# Mutating a minibinder against a Nematocida protein

The target is a gelsolin-like domain-containing protein from Nematocida.

Target sequence: MDWSDYFNTYMKMPGIIRQAALIYESSVIANESTDTFLDKRAIRRLWQKKKPKDSVIIGGAKYLYIRDIVDEQDGYSISLYQKVKDDSDDPEEANVMFVSCMDNLLWVGTFNNNQKTQVISFMEPISSHIFAHIVQNEE

Starting minibinder: SKKKRKLRKKLEKELEKLKERAQEIMANFMAETAGMDEVPEKIRENLDRQMKKHFKKHYKVLRKLRKL

Predicted structure:
Amino acid sequence: MDWSDYFNTYMKMPGIIRQAALIYESSVIANESTDTFLDKRAIRRLWQKKKPKDSVIIGGAKYLYIRDIVDEQDGYSISLYQKVKDDSDDPEEANVMFVSCMDNLLWVGTFNNNQKTQVISFMEPISSHIFAHIVQNEE
Amino acid sequence: SKKKRKLRKKLEKELEKLKERAQEIMANFMAETAGMDEVPEKIRENLDRQMKKHFKKHYKVLRKLRKL
């Protein structure tokens, strides 16, 4: 599977999904932004399964867990996080992060909350299709 | 060989058309849902149907390219 091609075609919506990365286990295998977006500590926190889920630091910003929009089942889940505001934040900046877990693959992206309905409606079917393909190919 | 190179170029052109189609599907969805508080279930189901069909075509082209 050429994940770079999938990422570039489906998983980074320029102007809508602002920062995006595709992670296999502990390695970033495709991304839209710079080296400082996700470090190893952040990736480990995103894989953490303990409850309650807590905060994570991404690109120097703190994100607080909001909820799962797809609760974890059989290695598949989708979670939302809210960026903690600071005095310099632009209201037009990306302030919500989604984390889609598809077996050993993570899809992380940020967007502005005013586009939440569109982003979730788009990324959820993509996540479901990718996860189904992963399960089908393992057989 | 010359035959393999020609077939690869044809498949790469088909792949580019599929990527353009994906952008069209996304753009249509964004235009149709602009300003909505919630996406109606029928629109969401239509997007899912379009993406399923599209993914099958995209994956098939990638498999053909890998065999070259």

All structures and binding outcomes here are computed predictions, not lab measurements.

1. Valine 39, in the binder's loop, rests against the target's Thr117. What does mutating it to threonine do to the predicted strength of the complex? Nothing notable, so the starting sequence remains the working design. The similarly sized threonine only grazes the target's Thr117 and Ser121, and its hydroxyl seems to add little.

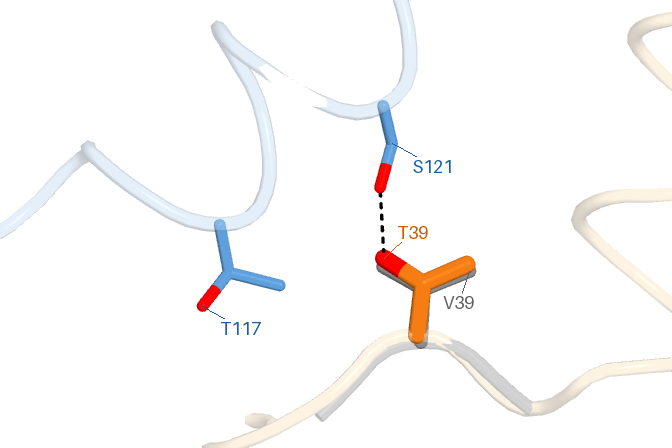
Valine 39 to threonine near target Thr117 and Ser121, with the old side chain gray, the new one orange and target residues blue. These views use one predicted model apiece and draw its polar contacts as dashes; the discussion ignores those that don't recur across predictions.

2. Threonine 33, in the binder's first helix, touches and hydrogen-bonds to the target's Gln118. Does mutating it to glutamine improve predicted binding? No, it makes it worse, and threonine stays. The variant cannot be placed reliably on the target, but a longer side chain may be unable to keep that hydrogen bond.

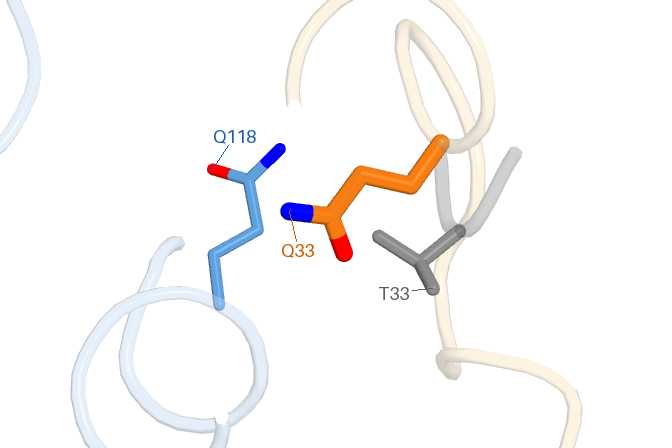
Threonine 33 to glutamine, beside target Gln118.

3. Histidine 58, in the binder's second helix, leans on the target's Tyr10 and hydrogen-bonds to it. How is binding expected to change with histidine 58 to methionine? It likely improves, and the mutation joins the working design. Methionine lies across the target's Asp5, Thr9 and Tyr10, while the binder's Phe55 trades target Ile126 for Ile130 and Ile134. Broader packing may outweigh the lost bond.

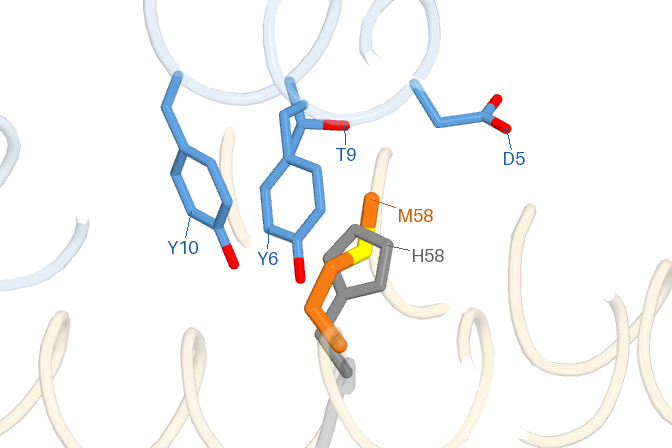
Histidine 58 to methionine, with target Asp5, Tyr6, Thr9 and Tyr10.

4. This step pairs threonine 33 to arginine with tyrosine 59 to glutamine. The threonine bonds to the target's Gln118, and the tyrosine, on the second helix, touches its Met1 and Ile134. What does the pair do to the modelled complex? It weakens it greatly, and both mutations are dropped. No dependable structure emerges, and the blame cannot be divided, though both variants that replace Thr33 have fared worse.

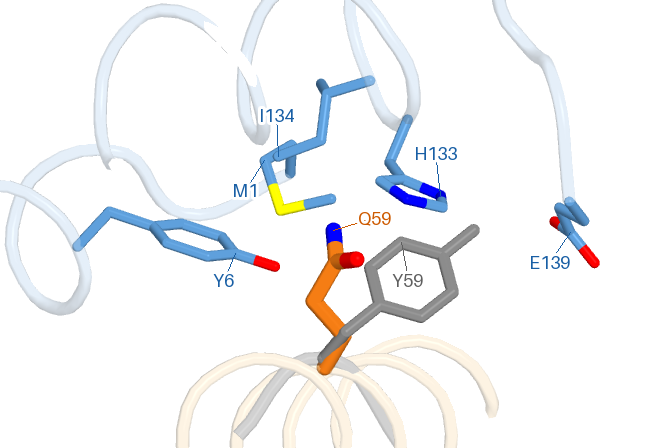
Tyrosine 59 to glutamine, overlaid on the earlier design's pose, with target Met1, Tyr6, His133, Ile134 and Glu139.

5. Methionine 30, on the first helix, contacts the target's Ile16 and Gln118, with a backbone hydrogen bond to the latter. Does methionine 30 to phenylalanine improve predicted binding? Yes, and it is carried forward. Phenylalanine keeps those contacts and adds the target's Met13 and Phe122, suggesting that a broad ring fills this hydrophobic patch better. Elsewhere, the binder's Asp48 gains a hydrogen bond to target His129.

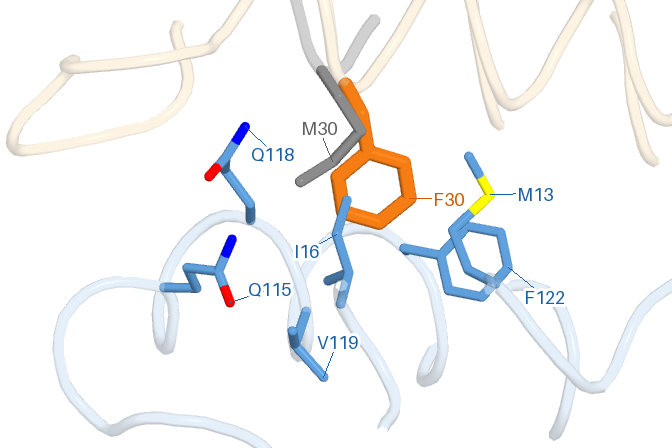
Methionine 30 to phenylalanine, among target Met13, Ile16, Gln118 and Phe122.

6. The binder's Phe30 now meets the target's Met13, Ile16, Gln118 and Phe122. What should we expect from phenylalanine 30 to leucine? Binding is likely impaired, so the ring stays. Leucine holds on to Ile16 and Gln118 but loses Met13 and Phe122. Being hydrophobic is apparently not enough here without the size to span the patch.

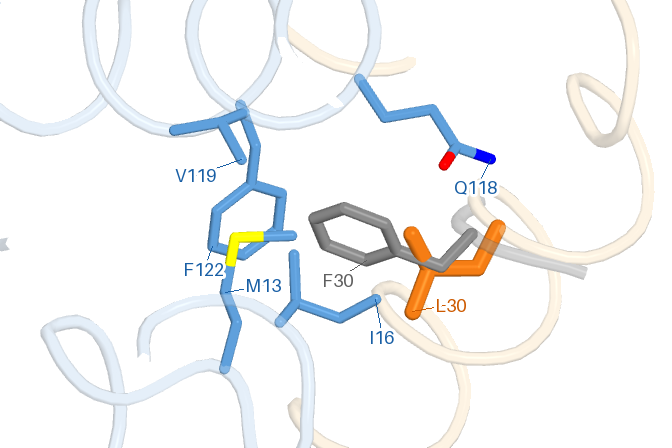
Phenylalanine 30 to leucine, among target Met13, Ile16, Gln118 and Phe122.

7. Glutamate 38, in the binder's loop, just brushes the target's Thr117. What does mutating it to glutamine do to the computed strength of the complex? Very little, and the mutation is not kept. Glutamine makes the same faint contact, so the negative charge probably matters little here.

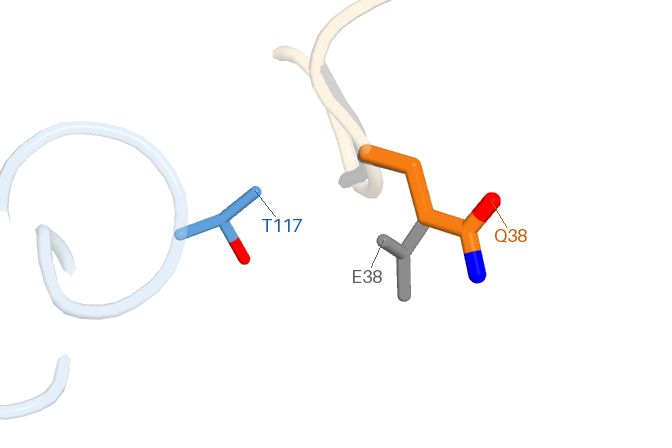
Glutamate 38 to glutamine, near target Thr117.

8. In the working design, phenylalanine 55 on the second helix sits against the target's Tyr10. Does mutating it to leucine improve predicted binding? No, it worsens it, so phenylalanine remains. Leucine still reaches Tyr10 and adds packing and a backbone hydrogen bond with target His129, so the contacts do not explain the decline.

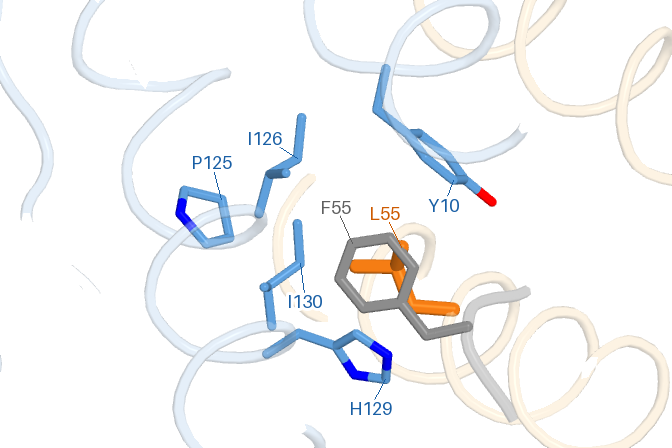
Phenylalanine 55 to leucine, with target Tyr10, Pro125, Ile126, His129 and Ile130.

9. Aspartate 48, within the second helix, hydrogen-bonds to the target's His129. What is the expected outcome of aspartate 48 to proline? Binding is likely much impaired, and the mutation is discarded. Proline touches target Pro125, but the hydrogen bond is gone. Proline also lacks the backbone amide hydrogen a helix relies on, so distortion may add to the cost.

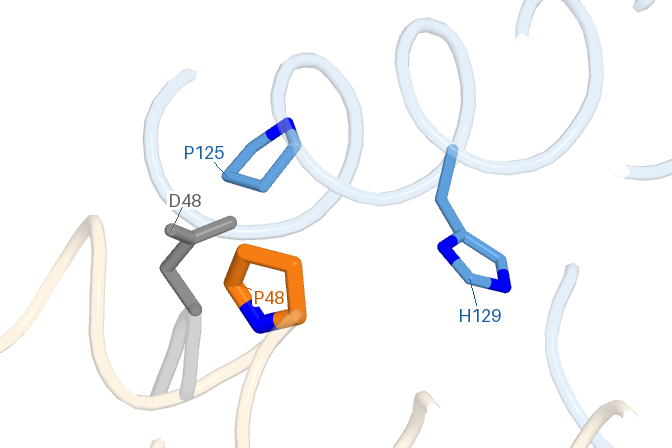
Aspartate 48 to proline, beside target Pro125 and His129.

10. Phenylalanine 29, on the first helix, lies against the target's Gln118, Ser121 and Phe122. What does mutating it to tyrosine do to the modelled strength of the complex? Nothing much, so the working design stands. Tyrosine hydrogen-bonds to the backbone of Gln118 but gives up Ser121, perhaps an even trade.

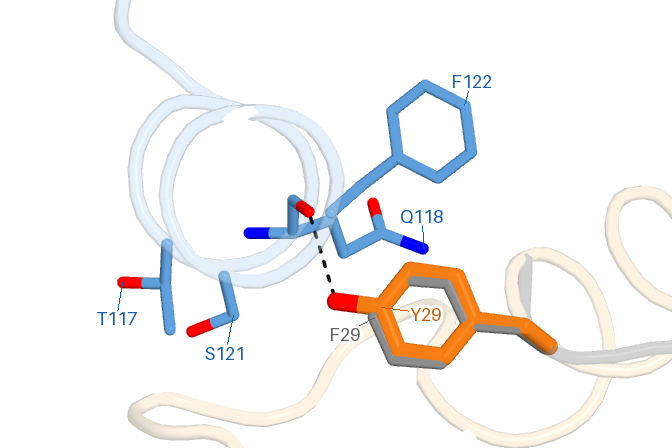
Phenylalanine 29 to tyrosine, with target Thr117, Gln118, Ser121 and Phe122.

11. Lysine 56, on the second helix, has no lasting contact with the target at this point. Does lysine 56 to tyrosine improve predicted binding? No, it is roughly neutral, and lysine stays. Tyrosine finds no consistent partner either, and a ring presumably helps only where it has a surface to meet.

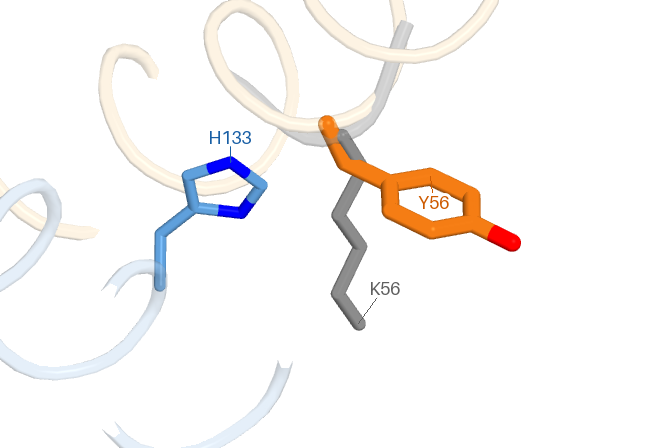
Lysine 56 to tyrosine, near target His133.

12. Leucine 47, on the second helix, only skims the target's Ser121 and Phe122. How should leucine 47 to phenylalanine compare with the working design? Binding is likely improved, and the mutation is adopted. The ring settles onto the target's Phe122 and Pro125, apparently reaching a nonpolar surface that leucine covers poorly.

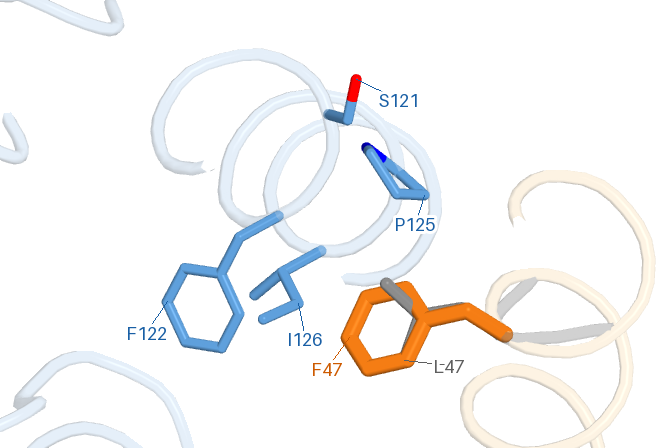
Leucine 47 to phenylalanine, with target Ser121, Phe122, Pro125 and Ile126.

13. Methionine 51, a turn further along the binder, touches the target's Tyr10. What does mutating it to leucine do to the predicted strength of the complex? It leaves it about the same, and methionine is retained. Leucine contacts the target's Pro125, Ile126 and His129 instead, seemingly swapping one useful surface for another.

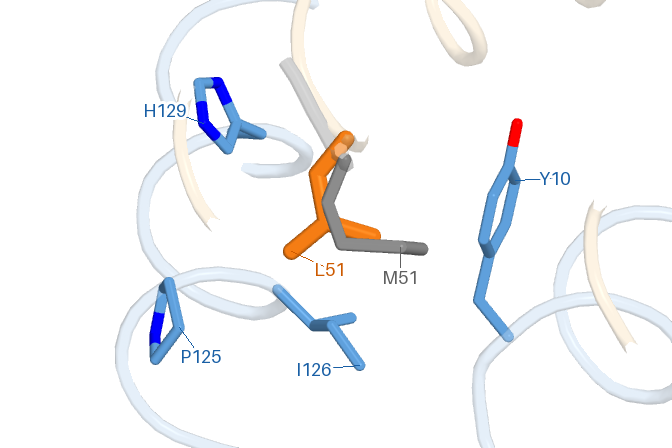
Methionine 51 to leucine, with target Tyr10, Pro125, Ile126 and His129.

14. The binder's neighboring lysine 52 rests on the target's His129. Does lysine 52 to leucine improve computed binding? No, it makes little difference and is set aside. Leucine meets the same histidine, which suggests that this contact depends on the side chain's carbons more than its charge.

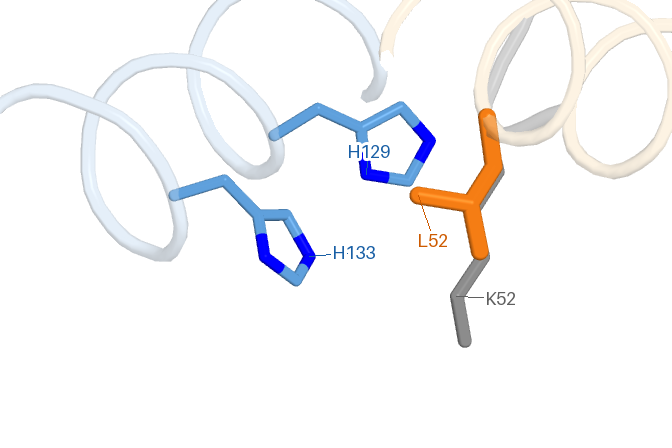
Lysine 52 to leucine, beside target His129 and His133.

15. This step combines phenylalanine 30 to tryptophan with leucine 62 to alanine. The phenylalanine occupies the patch around the target's Met13 and Phe122, while the leucine, late in the second helix, touches its Asp5 and Tyr6. What is the expected effect on binding? A likely improvement, and both mutations enter the working design. Tryptophan keeps the old ring's contacts and adds target Val119, while alanine makes no stable contact. The binder's Phe47 also gains target Ile126, and its Lys19 loses a salt bridge to target Asp5. Fuller packing by tryptophan is a plausible cause, but neither mutation is tested alone.

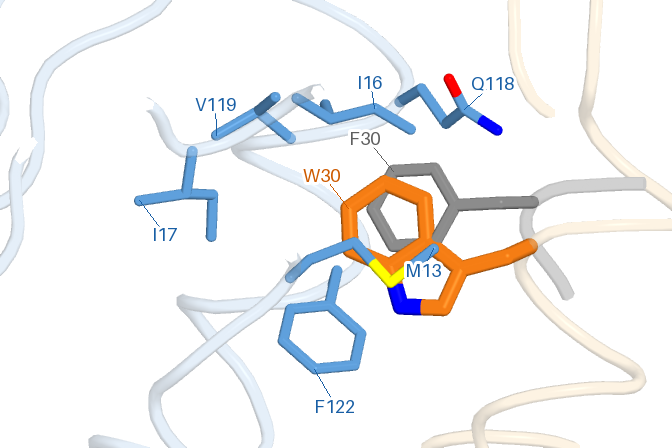
Phenylalanine 30 to tryptophan, among target Met13, Ile16, Ile17, Gln118, Val119 and Phe122.

16. The binder's Phe47 now covers the target's Phe122, Pro125 and Ile126. What does phenylalanine 47 to methionine do to the modelled complex? It weakens it sharply, so phenylalanine stays. Methionine scarcely reaches Ile126, and residues further along the helix lose contacts with target His133 and Ile134. The rigid ring may help seat the whole helix.

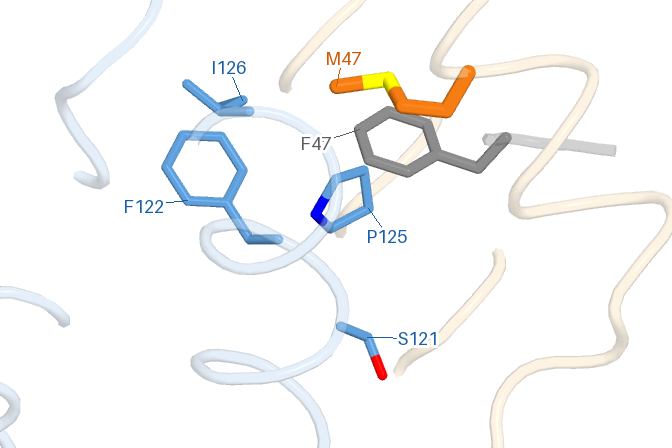
Phenylalanine 47 to methionine, with target Ser121, Phe122, Pro125 and Ile126.

17. With the same ring on the target's Phe122, Pro125 and Ile126, does phenylalanine 47 to glutamine improve predicted binding? No, it makes it far worse, and the working design is unchanged. The variant's placement is too uncertain to read contacts from, but a polar amide is probably a poor match for this nonpolar surface.

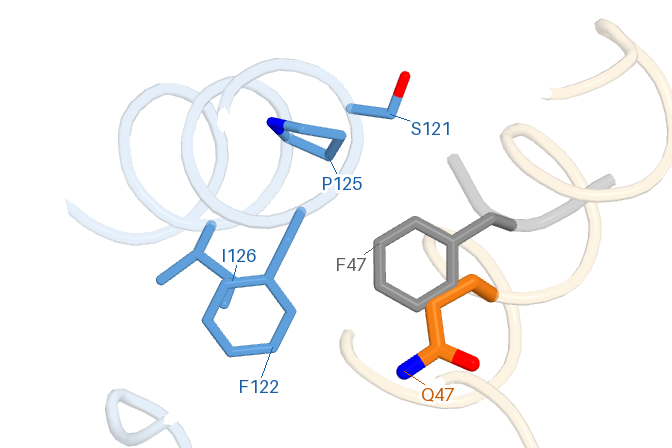
Phenylalanine 47 to glutamine, with target Ser121, Phe122, Pro125 and Ile126.

The best design overall comes from step 15 and is predicted to bind far better than the start, with a confidently modelled interface. Its net mutations are methionine 30 to tryptophan, leucine 47 to phenylalanine, histidine 58 to methionine and leucine 62 to alanine.

Final sequence: SKKKRKLRKKLEKELEKLKERAQEIMANFWAETAGMDEVPEKIRENFDRQMKKHFKKMYKVARKLRKL

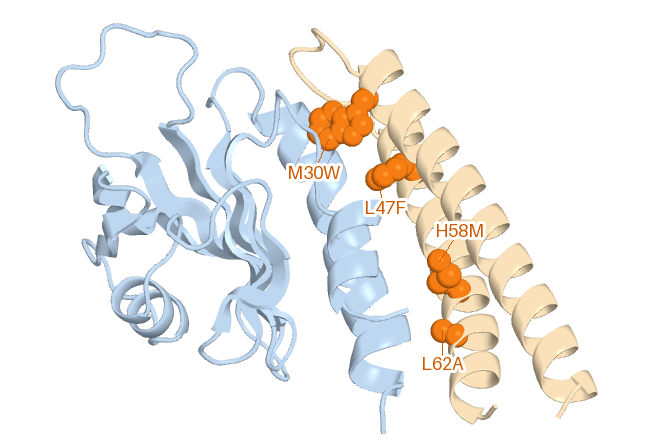
The whole final complex, with the target pale blue, the binder pale orange and side chains that differ from the start as orange spheres.

What does this target want from a binder? The predictions favor large aromatic side chains on its hydrophobic surfaces. At binder position 30, facing target Met13, Ile16 and Phe122, phenylalanine beats methionine and leucine, and the best design carries tryptophan. At position 47, against target Phe122, Pro125 and Ile126, phenylalanine is favored over leucine, methionine and glutamine. It also beats leucine at position 55, where it finally spans from target Tyr6 and Tyr10 across to Ile130 and Ile134.

Around those rings, the predictions favor methionine over histidine at position 58, although in the final complex it touches only target Met1. They also support keeping the binder's short polar Thr33 and Asp48, which hydrogen-bond to target Gln118 and His129 respectively. The mutations tried at binder positions 29, 38, 39, 51, 52 and 56 make little predicted difference. The changes to avoid appear to be removing the ring at 30, 47 or 55, putting a long polar side chain at 33, and placing proline in the second helix at 48.